Biochemist: A phenylalanine sits on a helix in the middle of this site on pEK499-p136, a bacterial HEPN domain-containing protein.

Target: MPDRTKLLVHLRRLSGLFENAFRNGPDGTLEGKFASEHPVFIHYGCAFYLAGCLAFLEGEDEAYSWNNPGTNSPDFDTFVDSYPAKPKDSYGSRGINKANMNVLAEVRNAVVHNDGDLAKNRNKQSMAMVVAANLPGVILSGSEITLEAPFLEFVRVAMLAVRNYHGEF

Starting minibinder: MTKKLIEELKESNKDIRKAFIAAIEALEELRGGELTDEQFEQFKKGFEKLYKKTAKINNELIDELLEEEKE

Predicted structure:
Amino acid sequence: MPDRTKLLVHLRRLSGLFENAFRNGPDGTLEGKFASEHPVFIHYGCAFYLAGCLAFLEGEDEAYSWNNPGTNSPDFDTFVDSYPAKPKDSYGSRGINKANMNVLAEVRNAVVHNDGDLAKNRNKQSMAMVVAANLPGVILSGSEITLEAPFLEFVRVAMLAVRNYHGEF
Amino acid sequence: MTKKLIEELKESNKDIRKAFIAAIEALEELRGGELTDEQFEQFKKGFEKLYKKTAKINNELIDELLEEEKE
């Protein structure tokens, strides 16, 4: 399982990079607050985050996917309901679960590959999935997505949950 | 399994490049309207830095994995 340890280090590096960019702007300068609050950065910064992080977790490798816990690991949904501490403060209480992680993949496909348009995704259920999930900060105008600040926080917590899930098991 | 992770890292590099191009195109649409030329250059530089750093992190893991395959 050496690749699992390397993947965890990798995800921590990516998460740190994106969290710093959102806190201080993508260049870390005086424009940090302006950049971190500007709609163009929020939308495309989230697209970077999804493109950088979700691709590995969708790799369908049994050891690295939220769909494939190890022999002794709990199911991902069970894990997120009781971690990091209490059900009230759990990742699950913030909307993190397998179903919503799969919806994140559909959002990623639209914003990275299809100009933000869910109707262009190969999965013809993409729009229905996104509508049903009602993820924070995912704003629809017809089939087109705009990503806002609450979505950024949702993705941050999702990646942290996945990192901890792999780190615990 | 290592080959799969290398392939996923390479796919991530393709996706972040697409995200970068899309961001730059959006910035060009805002130039001269919502963004001054100075603001445009700052955002462009920031997305360039974010893209380069993300690719660097991916490439370092790719290189590390390839060295392990030789051993």
């Amino acid at each position: 399982m050496p690749d699992r340890t390397k993947l965890l280090v990798h995800l921590r590096r990516l998460s740190g990079l994106f969290e710093n960019a959102f806190r201080n702007g993508p260049d870390g300068t005086l424009e940090g607050k302006f950049a971190s609050e500007h709609p163009v950065f929020i939308h495309y910064g989230c697209a970077f985050y999804l493109a950088g992080c979700l691709a590995f977790l969708e790799g369908e490798d049994e050891a690295y996917s939220w769909n494939n816990p190890g022999t002794n690991s709990p199911d991902f949904d069970t894990f997120v309901d009781s971690y990091p501490a209490k059900p009230k403060d759990s990742y699950g209480s913030r909307g993190i679960n397998k179903a919503n992680m799969n919806v994140l993949a559909e959002v990623r496909n639209a914003v990275v590959h299809n100009d933000g348009d869910l109707a262009k995704n190969r999965n013809k259920q993409s729009m229905a999935m996104v509508v049903a999930a009602n993820l924070p900060g995912v704003i629809l105008s017809g089939s087109e997505i705009t990503l806002e600040a609450p979505f950024l926080e949702f993705v941050r917590v999702a990646m942290l949950a996945v990192r901890n899930y792999h780190g615990e098991f | 399994m290592t080959k799969k992770l290398i392939e996923e890292l390479k796919e991530s590099n393709k996706d972040i490049r697409k995200a970068f191009i899309a961001a730059i195109e959006a910035l060009e649409e805002l130039r001269g309207g919502e963004l001054t030329d100075e603001q445009f250059e700052q955002f462009k530089k920031g997305f360039e830095k974010l893209y380069k750093k993300t690719a660097k992190i991916n490439n370092e893991l790719i290189d590390e994995l390839l060295e392990e395959e030789k051993e």

How do they meet?

Structural biologist: Two binder helices lie across that residue, target F48, and its neighbours F41 and Y44, with polar contacts toward target H10 and R13. Every structure and binding outcome here is computed, not measured.

Biochemist: Would A23L/E60A change predicted binding relative to the start?

Structural biologist: Yes, it is far weaker. Binder position 23 still touches target Y44 and now reaches V40, while binder 60 loses its salt bridge to target R13. Crowding or the lost charge pair could be responsible.

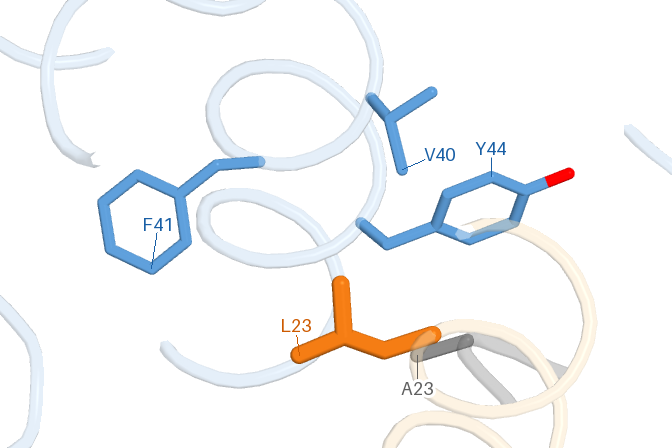
A23L beside target V40, F41 and Y44, with the old side chain gray, the new orange and the target blue. Each close-up shows one of several predicted models, with close polar atoms joined by dashes; only those that persist from model to model count as bonds in the text.

Biochemist: Is modelled binding better after M1F/G46D?

Structural biologist: No, much worse, and the binder cannot be placed reliably. Its M1 lies against target D61 and Y64, and its G46 grazes target P26, where an aspartate may not fit.

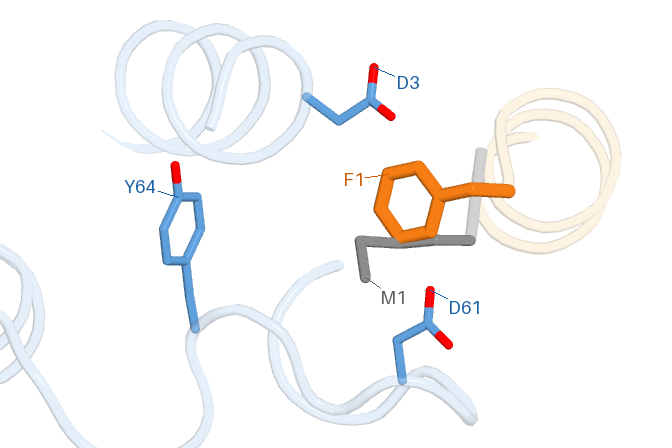
M1F with target D3, D61 and Y64.

Biochemist: Is F43L/K49Y a stronger or weaker predicted binder?

Structural biologist: Stronger, so it becomes the running best. Leucine keeps target A35, H38 and F41 but gives up F34. Binder 49 moves from target D27 to P26, and aromatic rings often stack well on proline. Either swap could be helping.

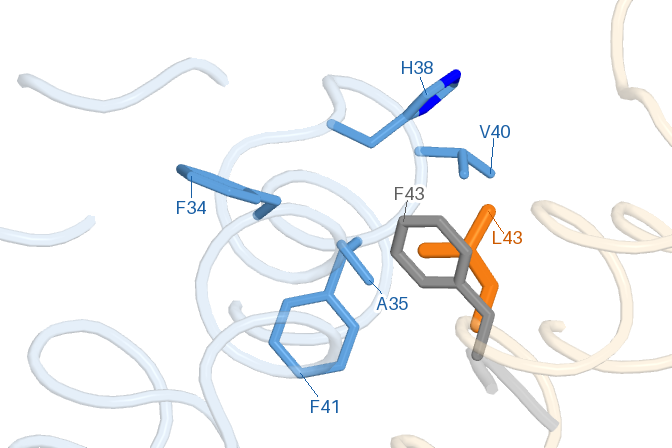
F43L among target F34, A35, H38 and F41.

Biochemist: Is computed binding lower or higher after S12Q/K18L?

Structural biologist: Lower. Glutamine keeps serine's hydrogen bond to the target G52 backbone and adds contact with A55 and F56. Leucine only brushes target H113, where lysine rests, and that loss may outweigh the additions.

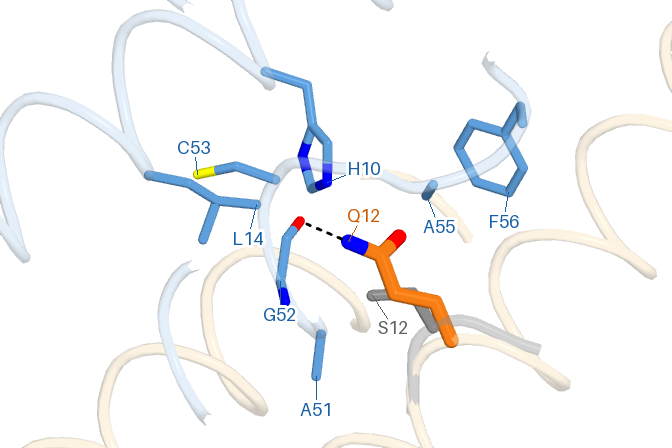
S12Q near target G52, A55 and F56.

Biochemist: Is F20E/A23N expected to bind more tightly than the running best?

Structural biologist: No, far more weakly, with no dependable binding mode. Binder F20 and A23 cover target F48 and Y44, and burying polar groups against those rings is probably costly.

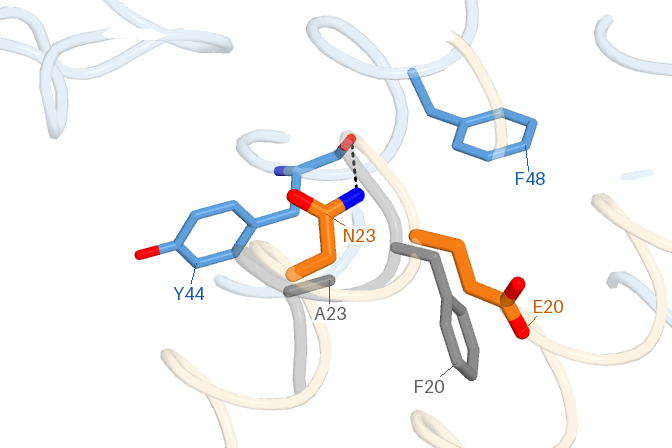
F20E and A23N with target Y44 and F48.

Biochemist: Does N58F/L61F lose or gain predicted affinity?

Structural biologist: It loses heavily. Both new rings reach target F56, but binder 58 gives up its hydrogen bond to target H10. Extra hydrophobic contact apparently cannot replace the original fit.

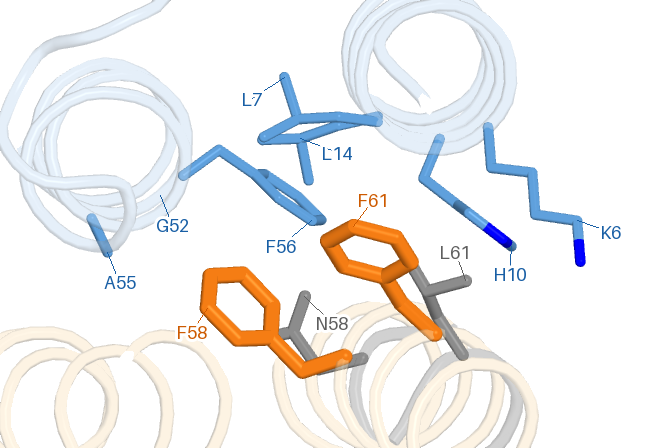
N58F and L61F around target L7, H10 and F56.

Biochemist: Would L5F/F47I make any difference to modelled binding?

Structural biologist: Yes, it strengthens, and both swaps join the running best. Binder F5 settles onto target L7 and F56, which leucine hardly reaches. Binder 47 keeps target F48 but releases V40, F41 and Y44. Better filling at one end or less crowding at the other could explain it.

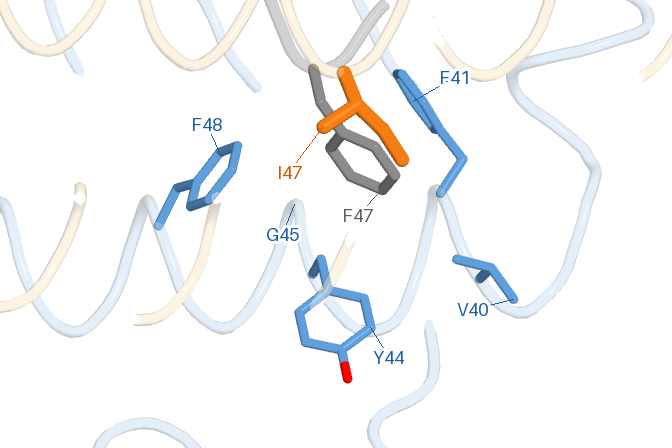
F47I facing target V40, F41, Y44 and F48.

Biochemist: Does I16V/N58D improve the prediction?

Structural biologist: No, it is much worse, and the placement becomes uncertain. Valine shortens a side chain resting on target F48, while aspartate puts a charge where asparagine bonds to target H10. Both changes are subtle, and their effects cannot be separated.

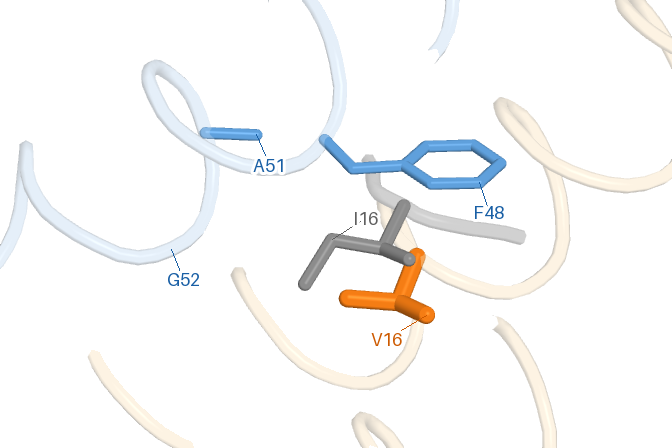
I16V laid onto the earlier design's pose, with target F48, A51 and G52.

Biochemist: Does A23K/N58L come out stronger or weaker in the model?

Structural biologist: Far weaker. Lysine stays on target Y44 and gains a salt bridge to D115, but leucine trades the bond to target H10 for contact with F56. Binder D15 also loses its pairing with target R108, suggesting a wider disturbance.

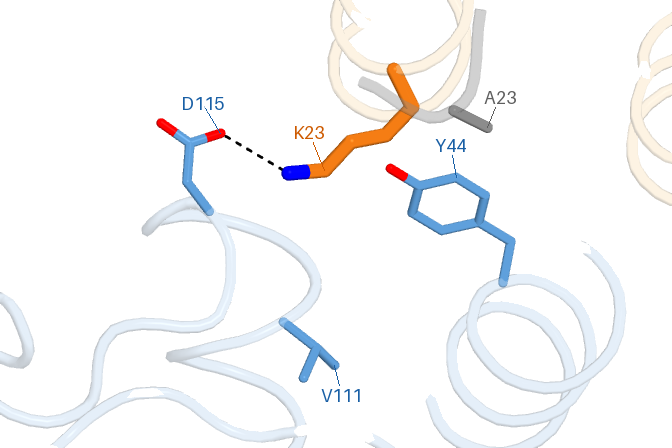
A23K with target Y44, V111 and D115.

Biochemist: Does expected binding fall or rise with L30P/E69Q?

Structural biologist: It falls. Binder L30 only skims target H38 and V40, proline makes no lasting contact, and position 69 makes none either way. Proline may distort the first helix, since binder K18 also leaves target V112 and H113.

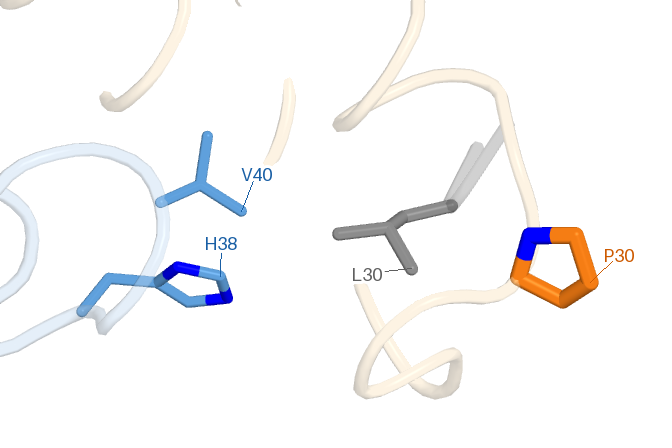
L30P near target H38 and V40.

Biochemist: Is T2N/Y49K predicted to hold the target more tightly?

Structural biologist: No, binding is essentially unchanged, so the running best stays. Asparagine bonds to the target M1 backbone, while lysine abandons tyrosine's packing and backbone hydrogen bond at target P26 for D27. Either the tyrosine matters little or the swaps cancel.

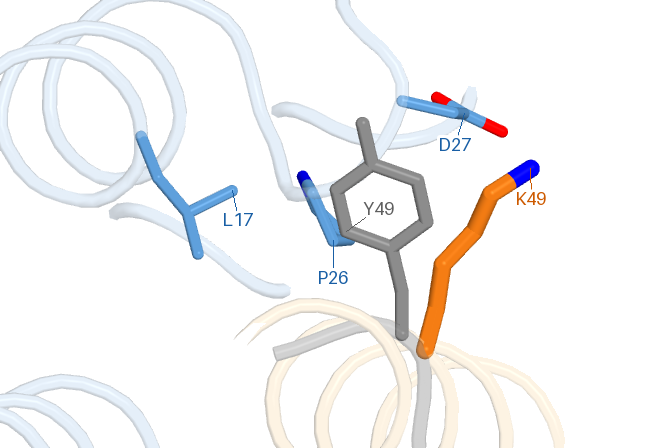
Y49K with target L17, P26 and D27.

Biochemist: Does Q42M/L61T cost or add computed affinity?

Structural biologist: Neither, so it is not kept. Methionine retains target E31 and adds F34. Threonine touches target H10, as leucine does, and adds a hydrogen bond, without net benefit.

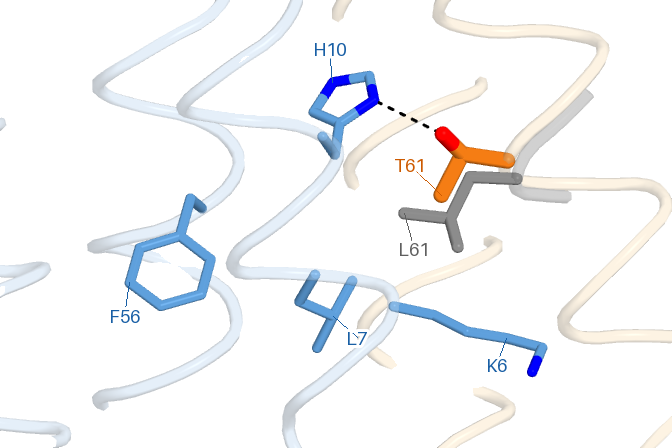
L61T with target K6, L7, H10 and F56.

Biochemist: Would A23V/E60L alter expected binding?

Structural biologist: Yes, it is far weaker, with no trustworthy pose. Valine adds branching against target Y44, and leucine cannot pair with target R13. Both swaps away from binder E60 also enlarge A23, so the salt bridge's own worth remains unclear.

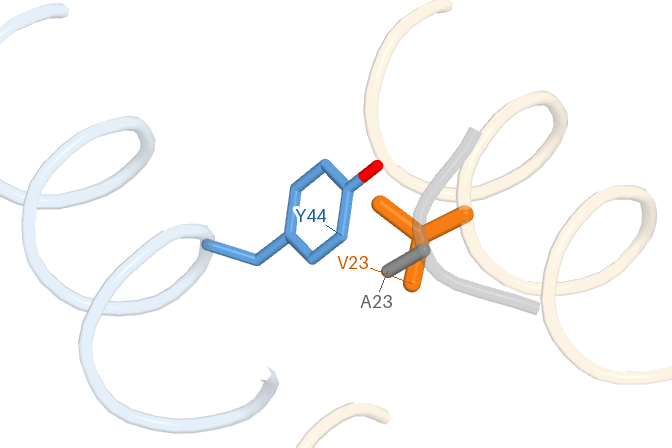
A23V beside target Y44.

Biochemist: Is the modelled binding any better with A22I/G46W?

Structural biologist: No, much worse. Isoleucine keeps alanine's contact with target Y44, and tryptophan presses on target G25, P26, A35 and F41, where glycine makes only glancing contact. The binder's D15 loses target R108 and its K18 loses V112, so the bulk may lever it out of position.

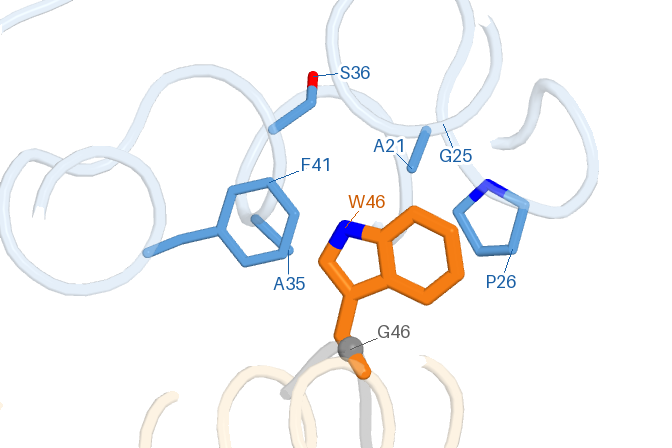
G46W among target G25, P26, A35 and F41.

Biochemist: Is L9H/L43R predicted to be stronger or weaker?

Structural biologist: Much weaker, and no convincing complex emerges. Binder L9 lies at the edge of target H10, A55 and F56, and binder L43 rests on target A35 and H38. Polar or charged replacements probably suit these surfaces poorly.

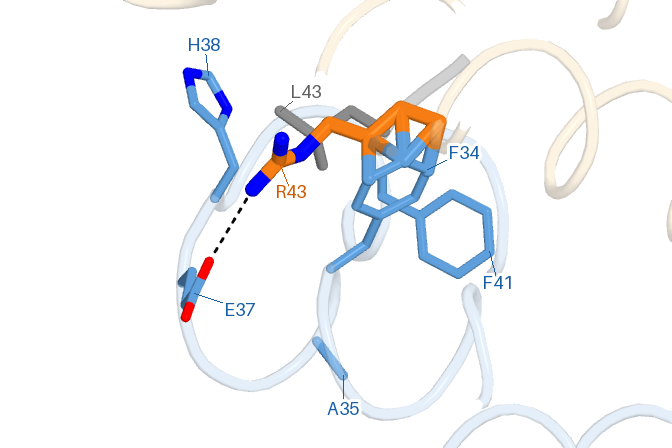
L43R with target F34, A35, H38 and F41.

Biochemist: Does K4Y/Y49W lower or raise computed binding?

Structural biologist: Neither, and the running best stands. Binder 4 leaves target E60 and merely grazes G59 and E62. Tryptophan spreads over target L17, P26 and D27 but lacks tyrosine's hydrogen bond, so gains and losses may balance.

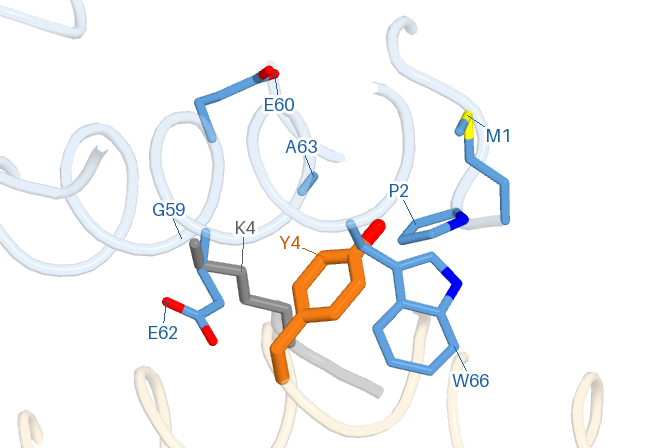
K4Y near target G59, E60 and E62.

Biochemist: Does E8N/L50I bind more tightly in the prediction?

Structural biologist: No, more weakly. Asparagine removes a likely repulsion from target E58 but shifts from A55 to G59. Isoleucine keeps target F18, F41 and F48 yet loses L17, so leucine's shape may suit this pocket better.

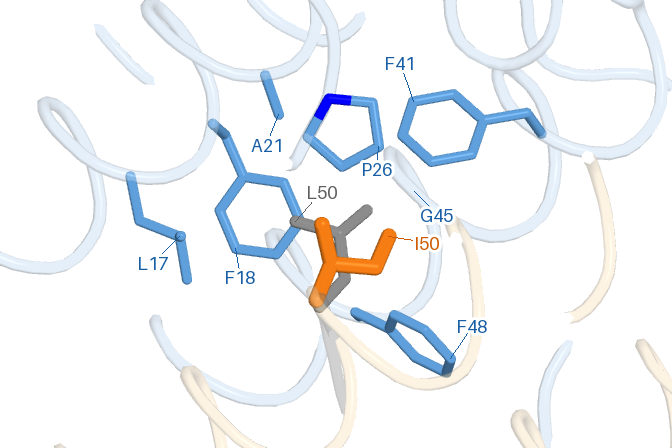
L50I among target L17, F18, F41 and F48.

Biochemist: Which design is best overall?

Structural biologist: The one carrying L5F/F43L/F47I/K49Y, with a confidently modelled interface and far better predicted binding than the start.

Final sequence: MTKKFIEELKESNKDIRKAFIAAIEALEELRGGELTDEQFEQLKKGIEYLYKKTAKINNELIDELLEEEKE

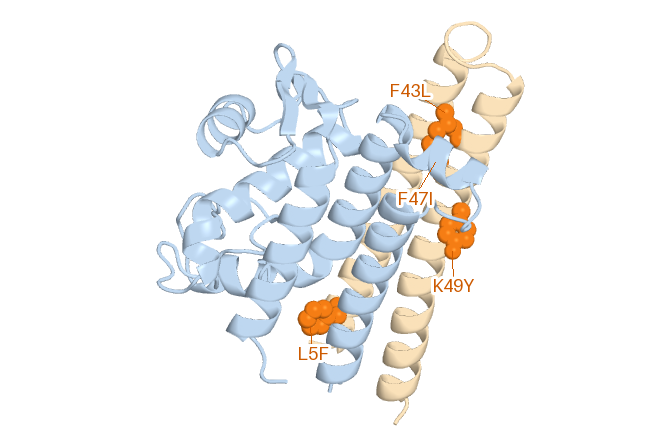
The final complex, with the target pale blue, the binder pale orange and the changed side chains as orange spheres.

Biochemist: What does this target want from a binder?

Structural biologist: The predictions favor a close, nonpolar cover for target F48, supplied by binder I16, A19, F20, I47, L50 and Y51. They also favor phenylalanine at binder 5 against target L7 and F56, and leucine at binder 43 against target A35 and H38. Small side chains seem best at binder 23, facing target Y44, and at binder 46, near target P26.

Around that core, the favored design keeps binder N58 bonded to target H10, binder D15 and E60 paired with target R108 and R13, and binder K18 against target H113. Binder 49 appears to accept varied side chains.

The swaps all come in pairs, so individual preferences are inferences. Still, the predictions argue against enlarging A23 or G46, replacing N58, putting charge on the hydrophobic face or introducing proline into a helix. Added contacts alone do not ensure better predicted binding.